Researcher: The target is a phosphodiesterase from Actinomycetaceae.

Target sequence: MDTWKRIDRTGFYPQVVKRALRRALGGEAPVASLCQVDAAFDRGSVFRHLTVATLTRDCVVQLHVDELEDGGASVATSIHRSADIAGYSTMEILDDPQRARGLSEITVAVDLRGARRIELEPAHCDDPDCAADHGYTAQSFPDDLSIRVSAAADGEDVLAEAEEFVEALAALMGVRGG

Starting minibinder sequence: RKGLHIPARFQDPEPDGRLPRPAEVYLELRDARNRVLAEGSVIIPEDESGEPADYDQVQRDPDFQALYRELERLAR

Backbone model:
Amino acid sequence: MDTWKRIDRTGFYPQVVKRALRRALGGEAPVASLCQVDAAFDRGSVFRHLTVATLTRDCVVQLHVDELEDGGASVATSIHRSADIAGYSTMEILDDPQRARGLSEITVAVDLRGARRIELEPAHCDDPDCAADHGYTAQSFPDDLSIRVSAAADGEDVLAEAEEFVEALAALMGVRGG
Amino acid sequence: RKGLHIPARFQDPEPDGRLPRPAEVYLELRDARNRVLAEGSVIIPEDESGEPADYDQVQRDPDFQALYRELERLAR
Repeated sequence: MDTWKRIDRTGFYPQVVKRALRRALGGEAPVASLCQVDAAFDRGSVFRHLTVATLTRDCVVQLHVDELEDGGASVATSIHRSADIAGYSTMEILDDPQRARGLSEITVAVDLRGARRIELEPAHCDDPDCAADHGYTAQSFPDDLSIRVSAAADGEDVLAEAEEFVEALAALMGVRGG
Repeated sequence: RKGLHIPARFQDPEPDGRLPRPAEVYLELRDARNRVLAEGSVIIPEDESGEPADYDQVQRDPDFQALYRELERLAR
């Protein structure tokens, strides 16, 4: 399944996400992608978050899309060339290690050398009874890539896509060595 | 997102975001680097309506609430 169909499958503002990804790619072709939707439950509200990780021949592109309290969304984009990546790690869980099979989970982490992302949150005052709309504050967070995929949580098809992503990531990191 | 946070993940949501039942919901306690510190799952059963579960029904489910509170406790 190609990158654009993966984004459509998420159902998470796909026109916005695709537009942002196309701009970030700048005409480069995606080689591999992972998409992960999660939800945060806060004070009776739900805020969905989408991570899109896309590899090109020589870059890692990461999108974070967050639902905002006012019904809007924020899109944060980062682009890192493979030469600027400090490293990556993977962890695999195998259910049948004696036969070297039974892959059930992959975690991928990429160290983007202190990259930061900006997230918005509603501003508030110290008065817990205040109903006033205070707008938004921005906070800076580490932007290293970290994605966990399991057959149980995400399905076997997504796990197979994660395995392909790891293979592409290893190739990406090896290009600079050659 | 904050330092410690508890994202939820789901298989195969409907395009409108609702969850086919029985819905298995995976909760993870994560740190600021998104490392998983603890995890669990709950099943949101079918109800009399036969409709997919919405997020309000998920967060009100007693087993979901119990798992969520346990993960919050571990975060302390």

Modeller: All structures and binding outcomes here are predictions, with no experimental measurements behind them.

Researcher: The first mutant gives the binder arginine in place of Gln11, valine in place of Glu39 and arginine in place of Gln59. Loop residue Gln11 hydrogen-bonds to the target's Ala152 backbone and rests against Ala153 and Asp154. Glu39, in strand 3, forms a salt bridge with target Arg148, and Gln59, in helix 1, meets target Phe41 and Gly44.

Modeller: The modelled interface improves, and this becomes the working design. Arg11 keeps the backbone bond, Arg59 keeps the glutamine's contacts, and Val39 only grazes target Arg148. Elsewhere, binder Arg30 pairs with target Asp38, and binder Val36 settles against target Arg148. With three swaps together, none can take the credit alone.

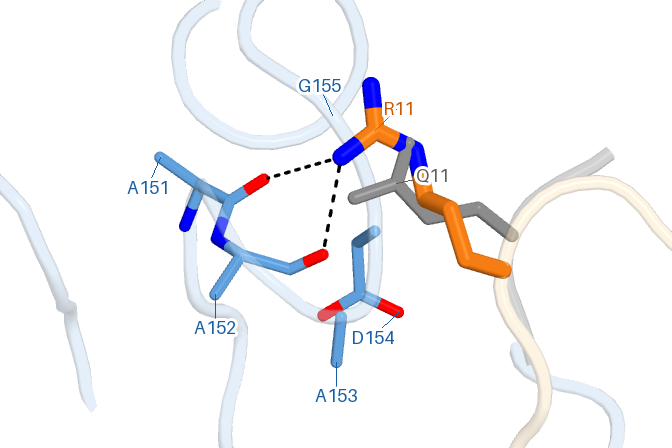
Arginine (orange) in place of Gln11 (gray), with target residues Ala151 to Gly155 in blue. These views use one predicted model apiece and draw its polar contacts as dashes; only those that persist from model to model count as bonds in the text.

Researcher: What about glutamate in place of Val58? That helix 1 valine makes glancing contact with target Phe41.

Modeller: The mutant is predicted to bind far more weakly. It has no reliable bound arrangement, so its contacts cannot be read. A charge may be poorly tolerated among the nonpolar side chains around the target's aromatic ring.

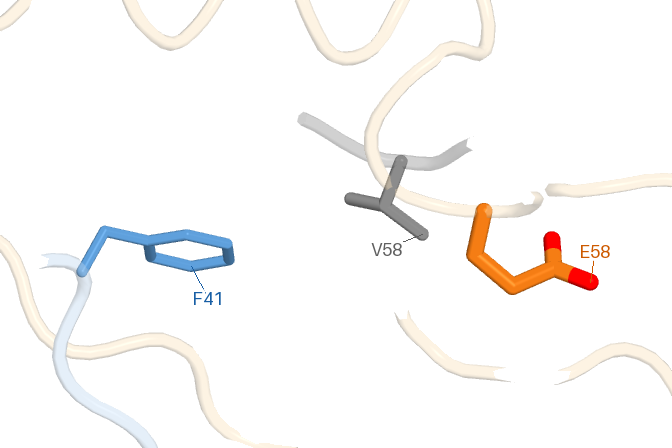
Glutamate in place of Val58, with target Phe41.

Researcher: And histidine in place of Arg59? The arginine lies against target Phe41 and Gly44 and hydrogen-bonds to the glycine's backbone.

Modeller: It scores about level with the working design, so Arg59 stays. Histidine keeps the Phe41 contact but lets go of Gly44, and binder Ala8 loses its contact with target Phe41. The bond to Gly44 appears dispensable.

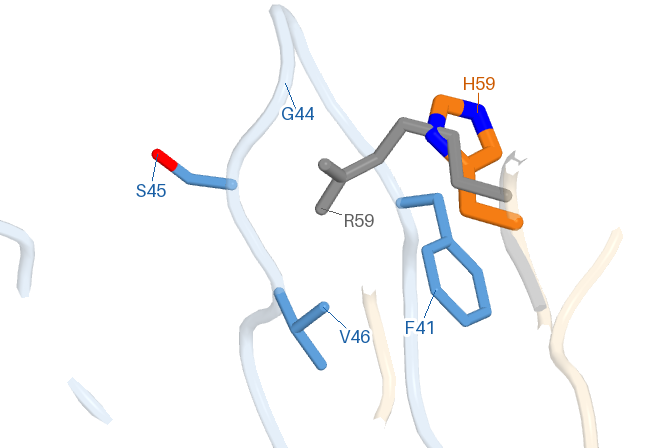
Histidine in place of Arg59, with target Phe41, Gly44, Ser45 and Val46.

Researcher: What happens with glycine in place of Arg11, the loop residue bonded to the backbone of target Ala152?

Modeller: The modelled interface deteriorates sharply. Gly11 loses that bond and merely brushes target Ala153. Binder Arg30 trades its salt bridge to target Asp38 for a bond to the target's Ser146 backbone, and binder Arg33 comes off target Pro142. Glycine probably removes an anchor and loosens the loop as well.

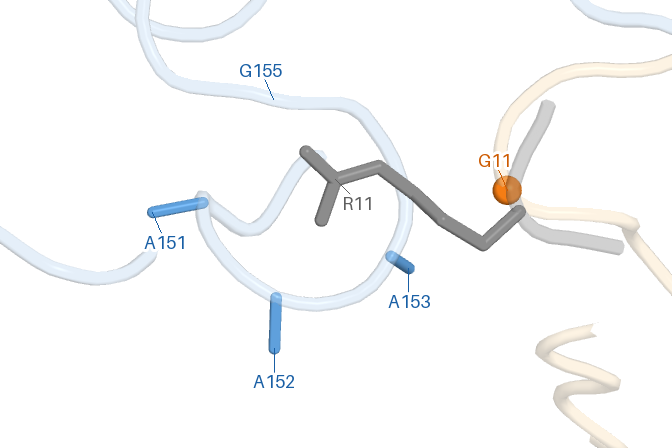
Glycine in place of Arg11, with target Ala151, Ala152, Ala153 and Gly155.

Researcher: Tyr26, in strand 2, rests on target Ala152 and Ala153 and hydrogen-bonds to the Ala152 backbone. How does phenylalanine in place of Tyr26 fare?

Modeller: Predicted binding is essentially unchanged, and tyrosine is retained. Phenylalanine covers both alanines without the hydrogen bond, which suggests that the ring matters more than its hydroxyl.

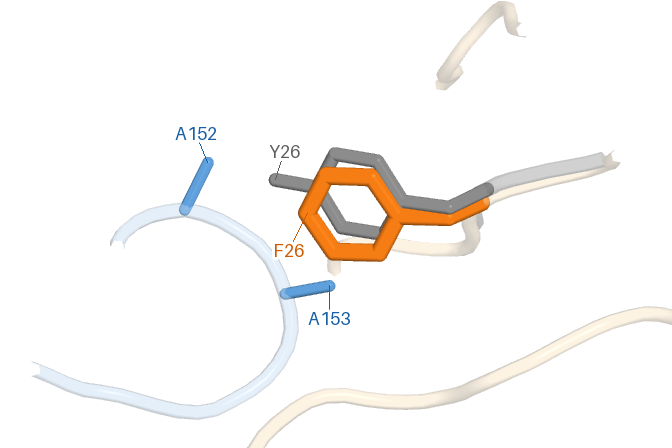
Phenylalanine in place of Tyr26, with target Ala152 and Ala153.

Researcher: On the same strand, what of glutamine in place of Arg30, which has the salt bridge to target Asp38?

Modeller: That swap is computed to be unfavorable. Gln30 finds no lasting partner, while binder Arg33 leaves target Pro142 and binder Tyr55 leaves target Phe41. A shorter, neutral side chain cannot replace the charge pair, which may help seat the whole binder.

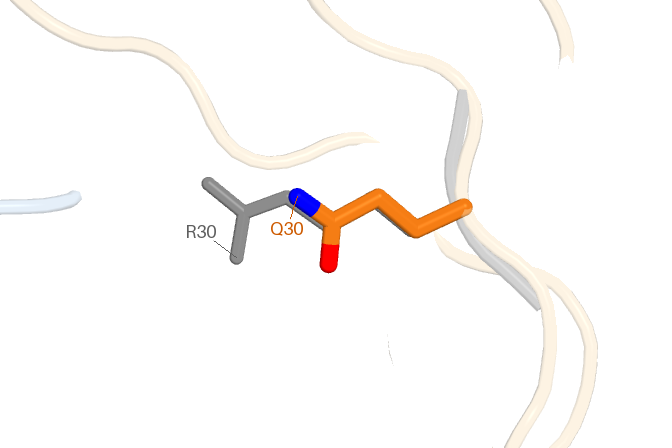
Glutamine in place of Arg30, with the old binder laid onto the new pose and no target residue near enough to draw.

Researcher: Consider alanine in place of Val36, a loop residue that leans on target Arg148.

Modeller: The modelled interaction gets weaker. Alanine hardly reaches Arg148, and the bridge from binder Arg30 to target Asp38 disappears, although binder Asn34 gains a bond to the target's Ser146 backbone. Alanine is probably too small to fill the space beside Arg148.

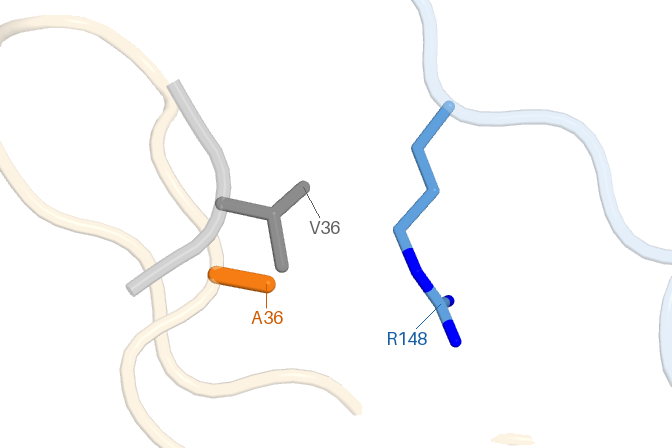
Alanine in place of Val36, with target Arg148.

Researcher: What does lysine in place of Ile6 do? In strand 1, the isoleucine only skims target Ala39.

Modeller: This mutant scores far below the working design. Lysine skims Ala39 too, and binder Arg30 loses its bridge to target Asp38. The contacts hardly explain so large a drop; perhaps isoleucine supports the binder's own fold.

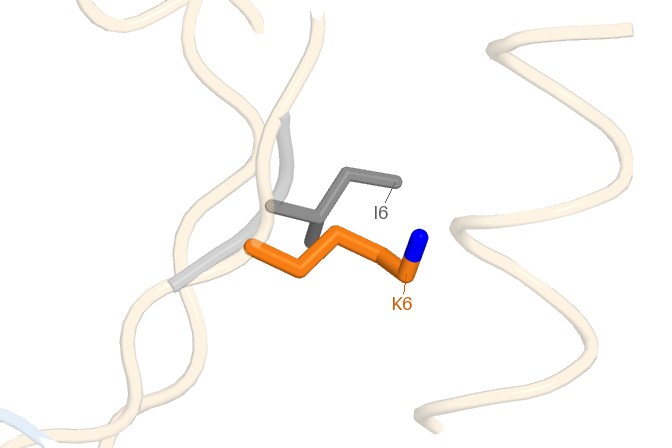
Lysine in place of Ile6, with no target residue near enough to draw.

Researcher: How about glutamine in place of Arg59, restoring the starting residue where arginine meets target Phe41 and Gly44?

Modeller: The prediction hardly moves, and the working design keeps Arg59. Glutamine makes the same contacts, including the backbone bond. The first mutant's gain therefore probably comes from position 11, position 39 or both.

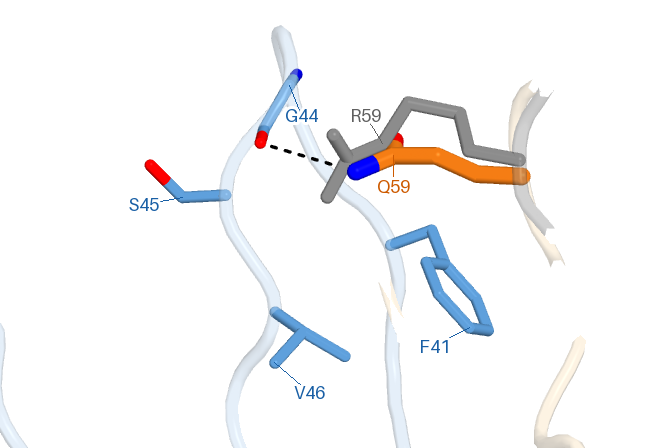
Glutamine in place of Arg59, with target Phe41, Gly44, Ser45 and Val46.

Researcher: And serine in place of Ala8? This strand 1 alanine pairs backbone to backbone with target Ala39 and touches target Phe41.

Modeller: The mutant is predicted to bind more weakly. Serine preserves both contacts, but binder Arg30 loses its bridge to target Asp38, and binder Arg59 its bond to target Gly44. A hydroxyl may suit this nonpolar spot poorly and shift the binder.

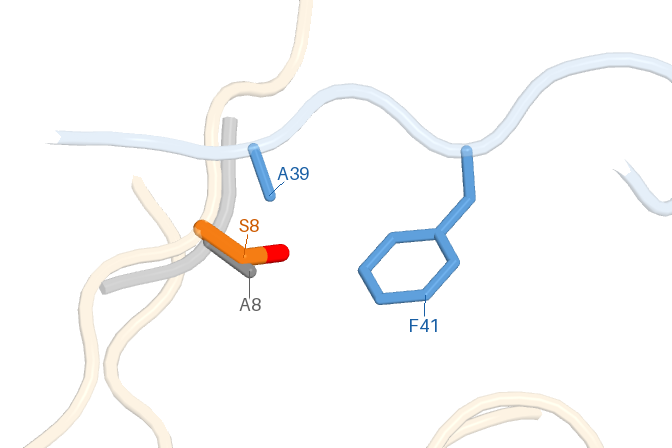
Serine in place of Ala8, with target Ala39 and Phe41.

Researcher: What comes of leucine in place of Arg35, a loop residue in faint contact with target Ser146?

Modeller: The modelled interaction gets stronger, and Leu35 joins the working design. Its contact with Ser146 is just as faint, and binder Arg59 loses its bond to target Gly44, so the contacts do not account for the gain.

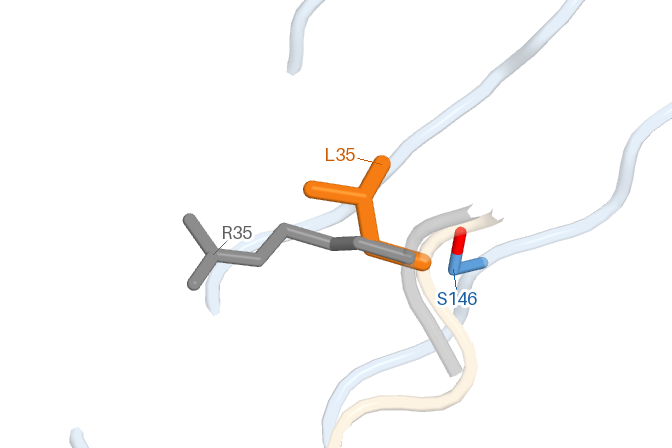
Leucine in place of Arg35, with target Ser146.

Researcher: Take glutamine in place of the binder's Arg9. From strand 1, this arginine lies against target Gln36 and Asp38, forms a salt bridge with target Asp154, and bonds to the backbone of target Arg148, close to that residue's positive charge.

Modeller: The modelled interface deteriorates. Glutamine retains only the Gln36 contact, though binder Arg59 regains its bond to target Gly44. The salt bridge and backbone bond of Arg9 apparently outweigh any repulsion between the two arginines.

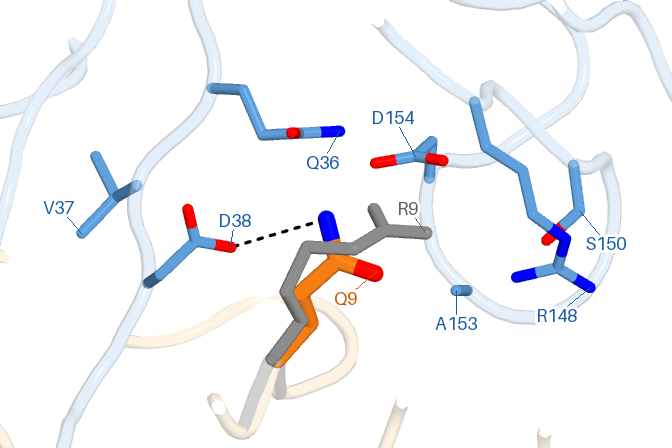
Glutamine in place of binder Arg9, with target residues including Gln36, Asp38, Arg148 and Asp154.

Researcher: What about tyrosine in place of Pro7, which sits against target Asp38 from strand 1?

Modeller: It scores below the working design. Tyrosine touches target Asp38 and Ala40, and binder Arg59 again bonds to target Gly44. Added contact is evidently not enough; a bulky neutral ring may be a poor partner for the carboxylate.

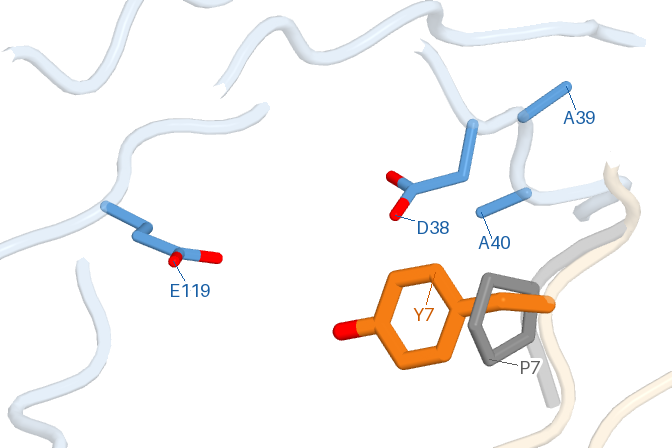
Tyrosine in place of Pro7, with target Asp38, Ala39, Ala40 and Glu119.

Researcher: And arginine in place of Pro7, at that same contact with target Asp38?

Modeller: This mutant is predicted to bind more tightly, and Arg7 is carried forward. Like tyrosine, it touches target Asp38 and Ala40, but it adds a salt bridge to Asp38. Binder Arg59 and Tyr68 also gain bonds to the backbones of target Gly44 and Phe41, respectively. The contrast with tyrosine points to charge as the likely benefit.

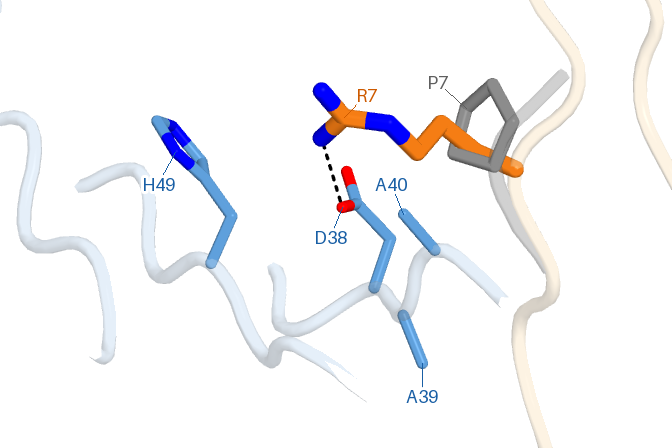
Arginine in place of Pro7, with target Asp38, Ala39, Ala40 and His49.

Researcher: How does glutamate in place of Pro15 fare? The loop proline grazes the target's Arg9, Thr10, Gly11 and Arg48.

Modeller: Computed binding stays about the same, so Pro15 remains. Glutamate holds no consistent contact despite those target arginines, while binder Ala32 comes to rest on target Pro142. Position 15 seems peripheral.

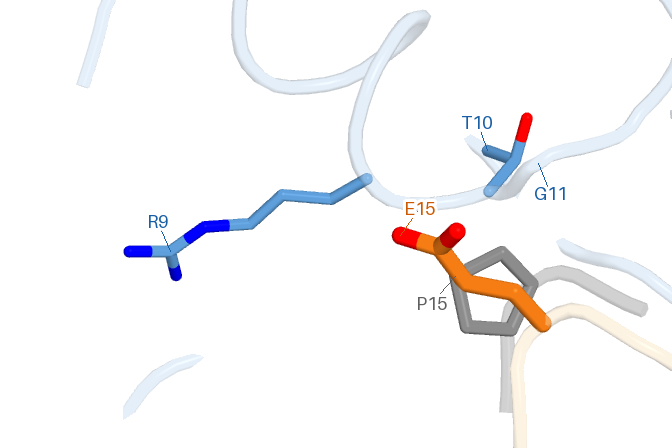
Glutamate in place of Pro15, with target Arg9, Thr10 and Gly11.

Researcher: Another mutant combines glutamate in place of Phe10, tyrosine in place of Arg33 and asparagine in place of Leu35. Phe10, in strand 1, presses on target Ala39 and Phe41. In the loop, Arg33 touches target Pro142 and pairs with target Asp144, while Leu35 brushes target Thr107 and Ser146.

Modeller: The combination is computed to be unfavorable. Glu10 leaves the nonpolar patch and only grazes target Ala153. Tyr33 lies against Pro142 and Asp144 without a salt bridge. Asn35 hydrogen-bonds to target Ser146 as binder Asn34 loses its backbone bond there, and binder Tyr55 picks up target Ala39. Losing the aromatic contact or the charge pair could explain the result, but the swaps cannot be separated.

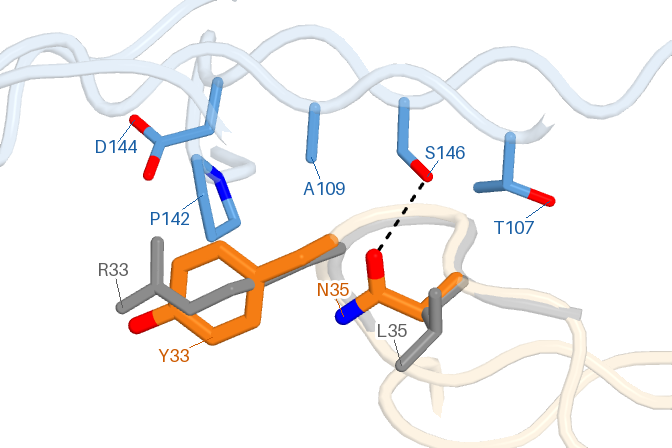
Tyrosine in place of Arg33 and asparagine in place of Leu35, with target Thr107, Ala109, Pro142, Asp144 and Ser146.

Researcher: What happens with leucine in place of Val36, the loop valine against target Arg148?

Modeller: The modelled interaction gets much weaker. Leucine still meets Arg148, but binder Arg7 comes off target Ala40, binder Arg30 loses its bridge to target Asp38, and binder Asn34 loses its bond to target Ser146. The longer side chain may push its neighbors out of position. Since alanine is also unfavorable, the site seems to prefer valine's size and shape.

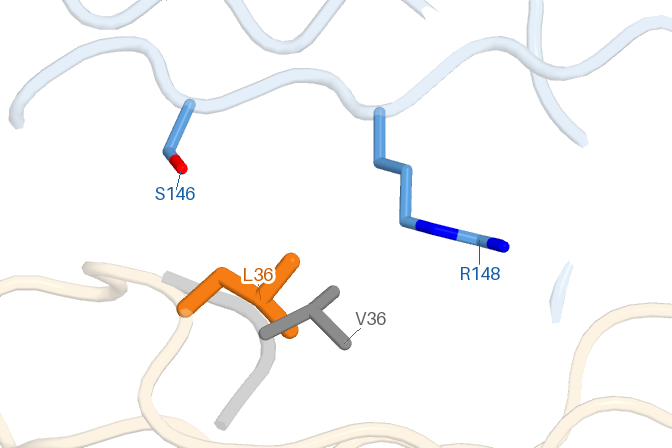
Leucine in place of Val36, with target Ser146 and Arg148.

Researcher: Which design comes out best overall?

Modeller: It is the working design carrying Arg7, Arg11, Leu35, Val39 and Arg59. It scores far above the starting design, and its interface is predicted with confidence.

Final sequence: RKGLHIRARFRDPEPDGRLPRPAEVYLELRDARNLVLAVGSVIIPEDESGEPADYDQVRRDPDFQALYRELERLAR

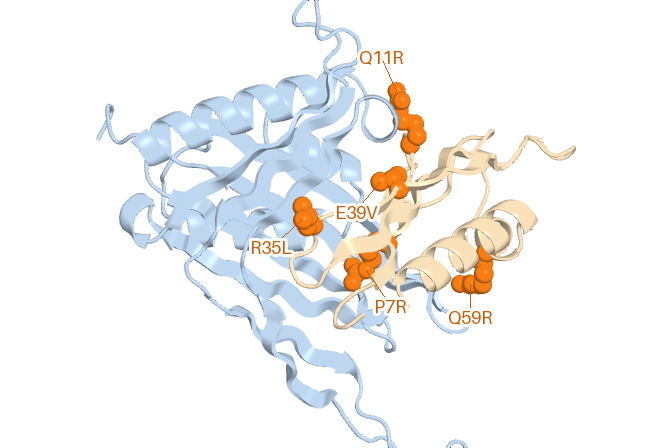
The whole final complex, with the target pale blue, the binder pale orange and the side chains that differ from the start as orange spheres.

Researcher: So what does this target want from a binder?

Modeller: The predictions favor a largely nonpolar surround for target Phe41, supplied by binder Ala8, Phe10, Tyr55, Val58 and Phe64, with the Ala8 backbone paired to target Ala39. They also favor arginines facing the target's aspartates: binder Arg7 and Arg30 at Asp38, and binder Arg9 at Asp154. Binder Arg33 pairs similarly with target Asp144, though no single swap tests it.

Near target Ala152, the models prefer a side chain at binder position 11 that can bond to the backbone, and accept tyrosine or phenylalanine at 26. They favor valine at binder position 36 against target Arg148, and isoleucine at 6 and leucine at 35 for less clear reasons. Positions 15 and 59 tolerate the swaps tried.

In the binder, the predictions argue against glutamate at 58, lysine at 6, glycine at 11, serine at 8, tyrosine at 7, removing the charge at 9 or 30, and shrinking or enlarging Val36.